# Substitutions in a nanobody against a phage tail assembly chaperone

The target is a phage tail assembly chaperone (TAC) family protein from Microbulbifer, possibly a single domain of it: MELTIESLQQQGAFSGPPVERAITWKQGEQELTATVYVRRLSYHSAVSDVAALRGEGDVIAGRIAACIVDVEGKPVFTPKDITGEADPERGPLNANLTQALLLEIGAVNNLGKTPSSVS

The starting binder is a nanobody (VHH): QVQLVESGGGLVQAGGSLTLSCVASGRISRNDWIGWFRQAPGKEREFVAAIYLSLGLTNYADSVKGRFTISRDDAKNTVYLQMNSLKPEETAVYYCAALVSFDLIIRIEEVDYWGQGTQVTVSS

Predicted starting complex, target first:
């Protein structure tokens, strides 16, 4: 194909807008639910991943910060919000919520599925 | 280079408990997952449990949830697997593993380093 914005868009080469998802996690004895918006993996997550591999951050916190946005597409978290470095009294994000976010990022991006064309 | 040394294996009766240790040395990163796989005779090596060193996130195989607990001691660079209510089918060589992953899915193909393994035998 000719490399154009139109041809790339038709082939699904762009990640598109964030995808709305509902998540549920346990916090103490309560089961909490929230609406999140999840970006598909793209340039933004790749930049975060590379920075983390160079020792400039946490790979998991970076993935979440890059992928979890609000309805306007603005990141909900910095990596330091998740690790707790942003506010020592607040501490790190609840572990069950952190896991729920990672699971949802994986679901939106089909992580954990083995493609039939694995070669 | 990373070295992983397992200990704590042995013979235990069904329903009993055992604690495995994995001492990690070398270039261990806070971005590493450290965990356990096991291999019974004639079977493929399978995931048991892992812990993400930075945030303490844990993941367990469904077959061991509620009975096994993974934990870490950062001062000793050691990861522990507490195994309770052991079953005879859990007889296997248990291998410590280290890998990097950007999600909760622990894939055997992404393991960077393996220990030599420790035998666990659960008698009926």
């Amino acid at each position: 194909m000719e490399l154009t914005i139109e041809s790339l868009q038709q082939q699904g080469a762009f990640s598109g807008p964030p995808v709305e998802r509902a998540i549920t996690w346990k916090q103490g004895e309560q089961e909490l639910t929230a609406t999140v918006y999840v970006r598909r993996l793209s340039y933004h997550s790749a930049v975060s991943d590379v920075a983390a591999l160079r020792g400039e951050g946490d790979v998991i916190a970076g993935r979440i910060a890059a992928c979890i946005v609000d309805v306007e597409g603005k990141p909900v978290f910095t990596p330091k919000d998740i690790t707790g470095e942003a506010d020592p009294e607040r501490g790190p994000l609840n572990a069950n919520l952190t896991q729920a976010l990672l699971l949802e990022i994986g679901a939106v991006n089909n992580l954990g599925k083995t493609p039939s064309s694995v070669s | 280079q990373v070295q992983l040394v397992e200990s704590g294996g042995g013979l235990v009766q069904a329903g009993g408990s055992l604690t495995l240790s994995c001492v990690a040395s070398g270039r261990i990163s806070r971005n590493d997952w450290i965990g356990w796989f096991r291999q019974a005779p004639g079977k493929e090596r399978e995931f048991v449990a892992a812990i993400y060193l930075s945030l303490g996130l844990t993941n367990y195989a469904d077959s061991v949830k509620g009975r096994f607990t993974i934990s870490r001691d950062d001062a000793k660079n050691t990861v522990y697997l507490q195994m309770n209510s052991l079953k005879p089918e859990e007889t296997a060589v248990y291998y410590c593993a280290a890998l990097v992953s950007f999600d909760l899915i622990i894939r055997i193909e992404e393991v960077d380093y393996w220990g030599q393994g420790t035998q666990v035998t659960v008698s009926s």

The site is largely helical. Binder N31 in CDR1 and Y52 and S54 in CDR2 gather around target loop residues G57 and D58 and the adjoining V59 and I60. CDR2 also reaches target T83, A95, T98 and Q99, while CDR3 lays hydrophobic side chains against target patches around V59, L103 and L111. Numbering is sequential along each chain and follows no antibody scheme. All structures and changes in binding here are predictions, not measurements.

## Round 1: V100L

Binder V100 in CDR3 only grazes target L53. Lengthening it to leucine leaves predicted affinity about the same, so the starting design remains the running best. The leucine rests against target L53 and V59, but this extra contact apparently adds little.

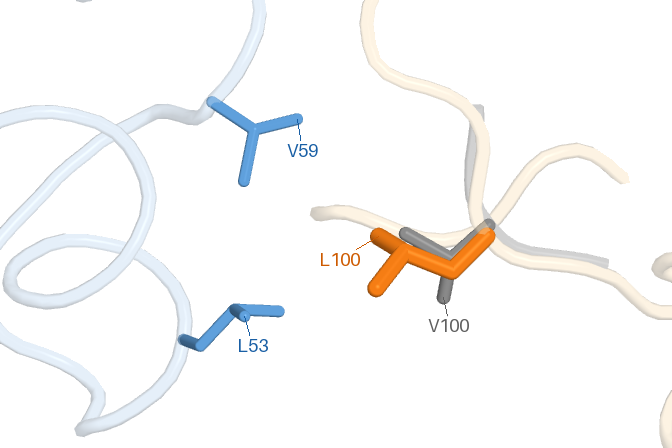
V100L beside target L53 and V59, with the old side chain gray, the new one orange and target residues blue. In every panel, a dashed line is a polar contact in that particular model; the description keeps to bonds found in a majority of the models.

## Round 2: L57N

Binder L57 in CDR2 lies against target A95 and T98. With asparagine there, computed binding goes down sharply, and the leucine stays. The variant cannot be placed reliably on the target, so one can only infer that this design depends on the leucine's nonpolar contact.

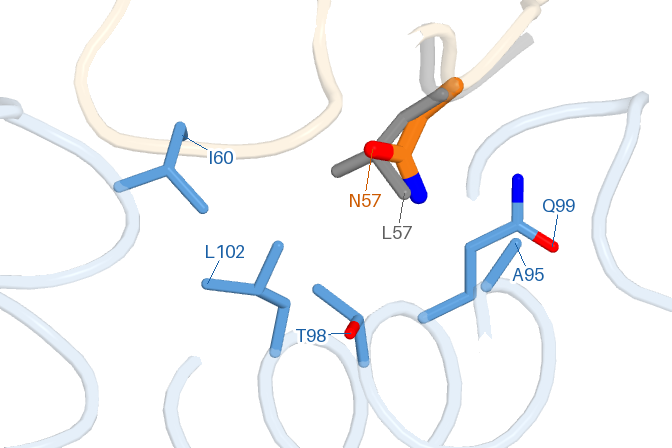
L57N with target I60, A95, T98, Q99 and L102.

## Round 3: L104I

In CDR3, binder L104 sits on target Q99, L102 and L103. Isoleucine is predicted to be harmless but no improvement, and is not kept. It meets the same residues, suggesting that this patch accepts either branching pattern.

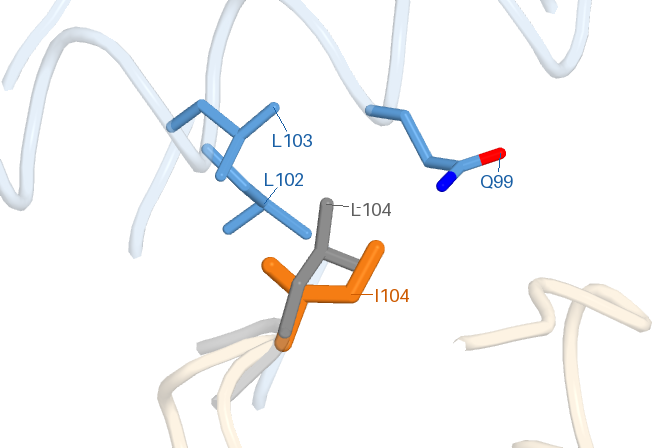
L104I with target Q99, L102 and L103.

## Round 4: D32Y + S101N + F102I

Binder D32 in CDR1 has no consistent target contact. In CDR3, S101 brushes target V59 and I60, and F102 lies against target D49, L53, V59 and R63. Together the substitutions are predicted to boost binding, and all three enter the running best.

Binder Y32 still finds no steady partner, N101 skims target I60, and I102 keeps target D49, V59 and R63. The neighbours shift too: binder W33 and L57 gain target I60, L55 trades it for target D58, and Y52 loses its contact with target V59 and its hydrogen bond to the I60 backbone. The loops may settle better overall, but no single substitution can take the credit.

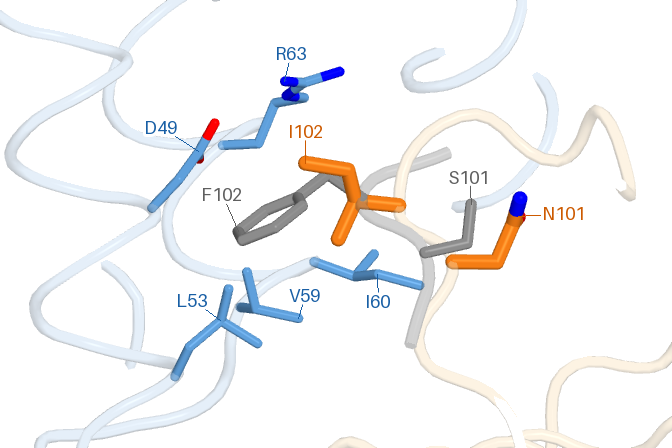
F102I and S101N with target D49, L53, V59, I60 and R63.

## Round 5: W33F + L57I + I102L

Binder W33 touches target I60, L57 covers target I60, A95, T98 and Q99, and I102 meets target D49, V59 and R63. Predicted affinity decreases, and the set is dropped. Binder F33 keeps target I60 and D103 gains target L111, but position 57 loses target A95 and position 102 loses target D49. Slightly looser packing may be responsible.

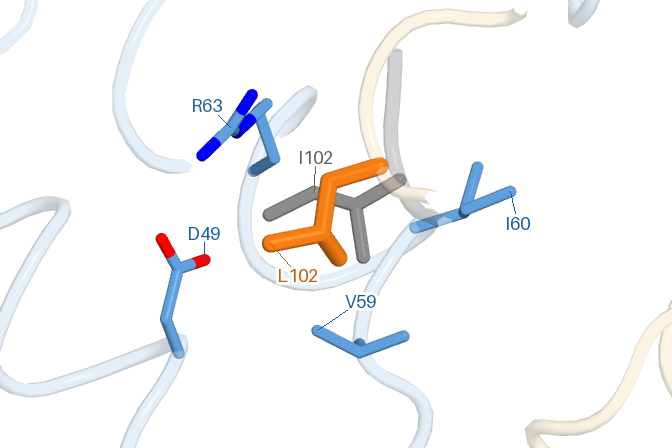
I102L with target D49, V59, I60 and R63.

## Round 6: D103F

Binder D103 in CDR3 makes glancing contact with target R63 and L111. The phenylalanine variant is expected to be a much weaker binder and is set aside. Its ring only grazes target R63, although binder L55 regains target I60 and the I102 backbone hydrogen-bonds to R63. These contacts do not explain the drop; perhaps the lost negative charge complements the arginine.

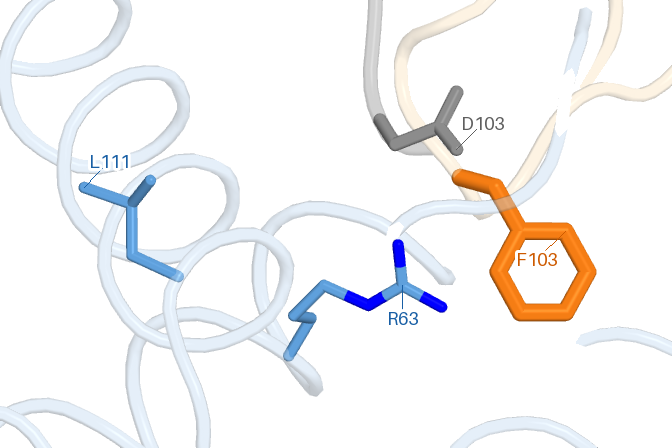
D103F with target R63 and L111.

## Round 7: Y52S + L57I + L104G

Binder Y52 hydrogen-bonds to target D58 and leans on D58 and I60. Binder L57 spans target I60, A95, T98 and Q99, while L104 covers target Q99, L102 and L103. The combination is predicted to be very harmful and is discarded. No dependable complex emerges, plausibly because shrinking two large side chains removes support from both CDR2 and CDR3.

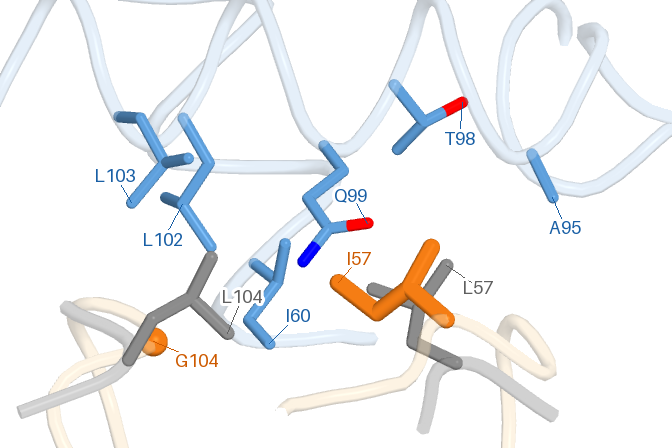
L57I and L104G with target I60, A95, T98, Q99, L102 and L103.

## Round 8: N31Y + L55Y + I102Q

Binder N31 hydrogen-bonds to the target backbone at A52, G57 and V59. Binder L55 touches target D58 and T83, and I102 touches target D49, V59 and R63. Computed binding goes down steeply, leaving the running best unchanged. The variant's placement is uncertain. The tyrosines may crowd the site, or glutamine may be too polar beside target V59.

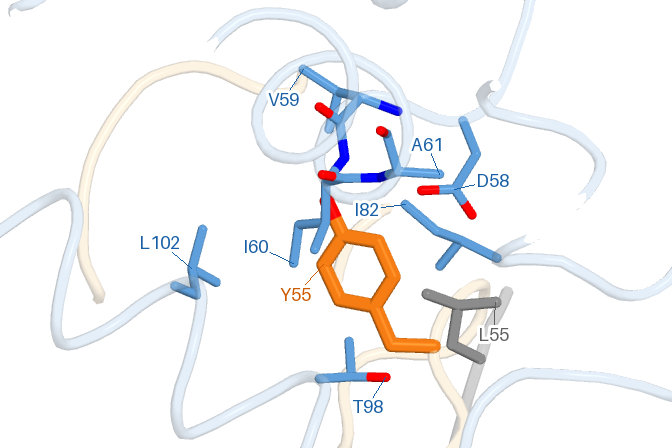
L55Y, overlaid on the earlier design's pose, with target residues including D58, I60, A61 and I82.

## Round 9: W33F + I102L + L104F

Binder W33 rests on target I60, I102 on target D49, V59 and R63, and L104 on target Q99, L102 and L103. These substitutions are predicted to diminish binding and are not adopted. Both phenylalanines keep the old partners, while binder position 102 loses target D49 and gains a backbone hydrogen bond to R63. The contacts offer no clear cause, though W33F and I102L are shared with round 5.

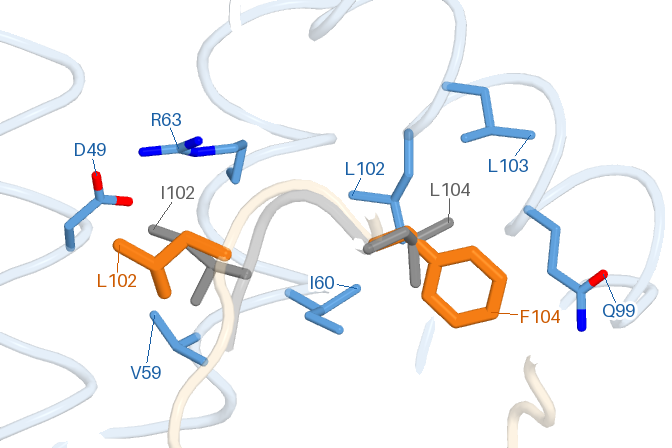
I102L and L104F with target residues including D49, V59, R63, Q99 and L103.

## Round 10: I102L

Here binder I102, against target D49, V59 and R63, changes alone. Computed binding hardly moves, and isoleucine stays. Leucine holds the same partners, and binder D103 gains target L111. The losses in rounds 5 and 9 therefore probably involve the other substitutions, with W33F a common but unproven suspect.

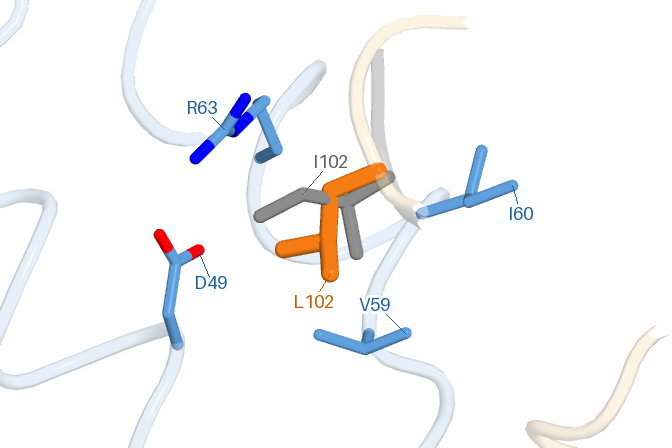
I102L beside target D49, V59, I60 and R63.

## Round 11: L57G

Glycine removes the binder side chain that contacts target I60, A95, T98 and Q99. Predicted affinity decreases greatly, and the running best stands. There is no trustworthy bound structure to inspect, but lost packing and a more flexible CDR2 are both plausible causes.

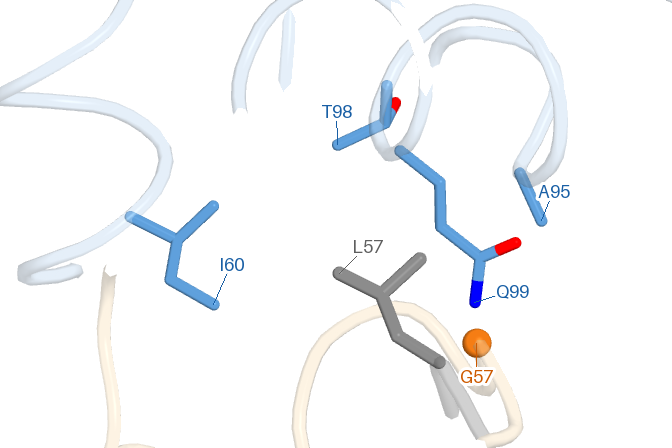
L57G with target I60, A95, T98 and Q99.

## Round 12: L57N

The same binder leucine, on target I60, A95, T98 and Q99, becomes asparagine, now alongside the round 4 substitutions. The change is predicted to be helpful and joins the running best.

Binder N57 lies against target T98 and Q99 and hydrogen-bonds to Q99. Binder Y52 recovers target V59, L55 moves from target D58 to I60 and A61, and W33 leaves target I60. The contrast with round 2 shows that the background matters: the round 4 substitutions may position CDR2 so that the amide's hydrogen bond repays the lost hydrophobic contact.

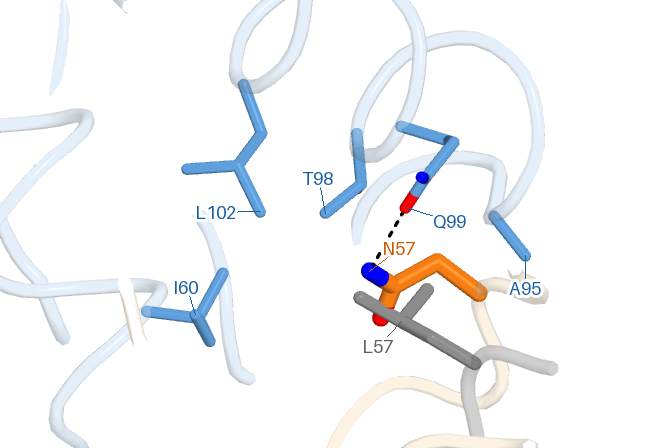
L57N beside target I60, A95, T98, Q99 and L102.

## Round 13: Y52S + I102L + I106V

Binder Y52 hydrogen-bonds to target D58 and covers D58, V59 and I60. Binder I102 now touches target D49, L53, V59 and R63, while I106 in CDR3 has no steady partner. This variant is expected to be a far weaker binder and is dropped. It has no well-defined placement. Since I102L alone is tolerated in round 10, Y52S is the likeliest cause.

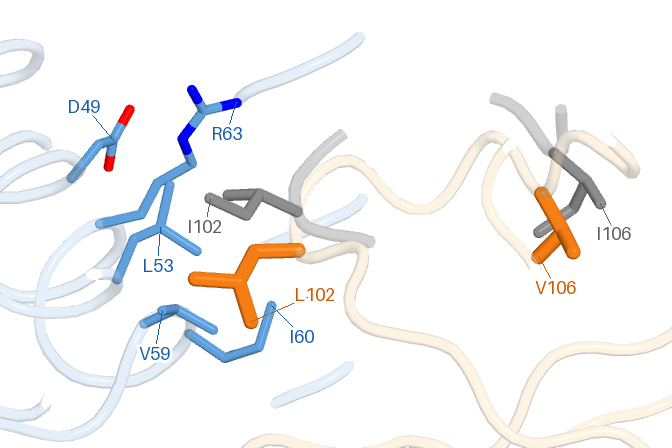
I102L and I106V, overlaid on the earlier design's pose, with target D49, L53, V59, I60 and R63.

## Round 14: Y52L + S54F + L104N

Binder Y52 and S54 both hydrogen-bond to target D58, and L104 rests on target L102 and L103. Replacing them is predicted to diminish binding severely, so all three stay. No convincing complex results. The likely costs, inseparable here, are the loss of both hydroxyls serving the carboxylate and the arrival of a polar amide on a leucine patch.

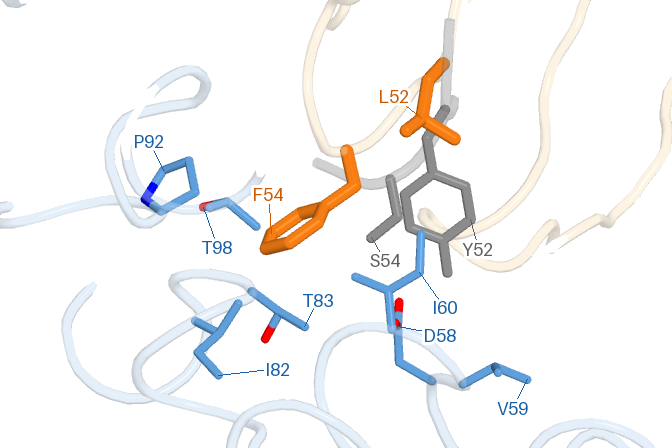
Y52L and S54F with target residues including D58, V59, I60 and T83.

## Round 15: I108V

Binder I108 in CDR3 makes no lasting contact with the target. Trimming it to valine is predicted to be neutral, and the running best keeps isoleucine. Valine also stays off the target, which probably explains the indifference.

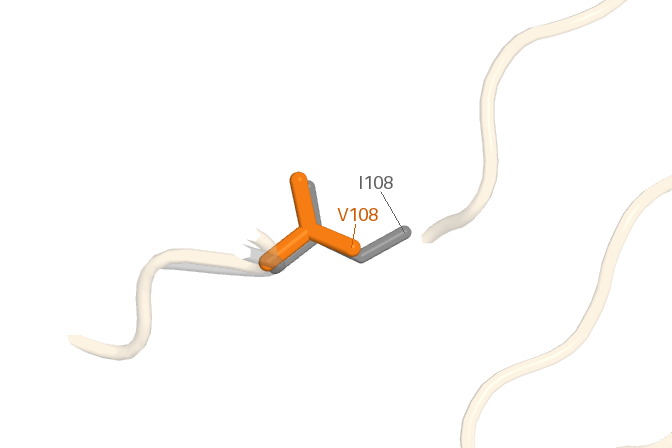
I108V, with no target residue near enough to draw.

## Round 16: Y52S

Binder Y52, hydrogen-bonded to target D58 and lying across D58, V59 and I60, becomes serine on its own. Computed binding goes down sharply, and the tyrosine is retained. The variant cannot be positioned with confidence. Serine presumably is too short to deliver its hydroxyl or replace the ring's packing, a loss that could also account for rounds 7 and 13.

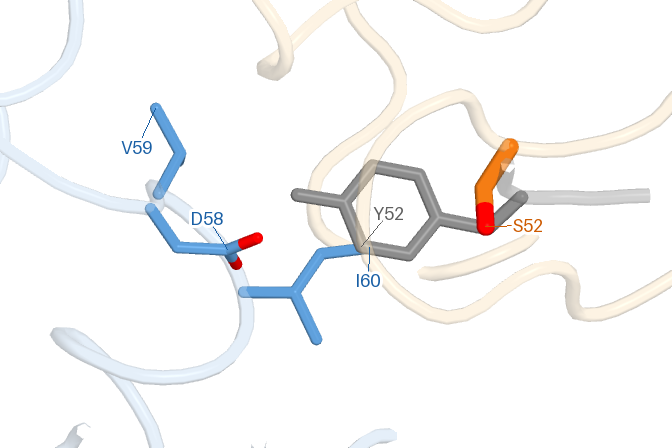
Y52S with target D58, V59 and I60.

## The resulting design: D32Y + L57N + S101N + F102I

The overall best is the round 12 design. It is expected to be a much stronger binder than the start, though its modelled interface is only moderately confident.

Its sequence is: QVQLVESGGGLVQAGGSLTLSCVASGRISRNYWIGWFRQAPGKEREFVAAIYLSLGNTNYADSVKGRFTISRDDAKNTVYLQMNSLKPEETAVYYCAALVNIDLIIRIEEVDYWGQGTQVTVSS

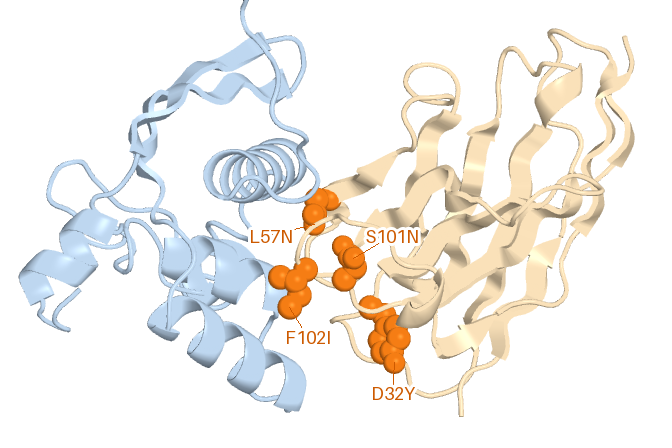
The whole complex, target pale blue and binder pale orange, with D32Y, L57N, S101N and F102I as orange spheres.

## What this target wants from a binder

The predictions favor hydrogen bonds to the target loop around D58, flanked by hydrophobic packing. Binder Y52 has the clearest support, offering a hydroxyl to target D58 and a ring to V59 and I60. Small polar residues at binder 31 and 54 complete this network, and L55 packs between target I60, A61, I82, T83 and T98, although none of these three is tested alone.

At binder 57, the predictions favor an asparagine that joins the backbone of binder T58 in bonding to target Q99, but only with D32Y + S101N + F102I present. Without them, leucine is strongly preferred.

In CDR3, they favor aliphatic side chains: isoleucine or leucine at 102 against target V59 and R63, and either at 104 against target L102 and L103. Binder I105, never varied, covers target L111 and G112.

The changes to avoid, on these predictions, are shrinking binder Y52, putting glycine at 57 and replacing D103 with phenylalanine, despite that aspartate's slight contact. W33F, bulky rings at binder 31, 54, 55 or 104, glutamine at 102, and glycine or asparagine at 104 are also suspect, though they are seen only in combinations.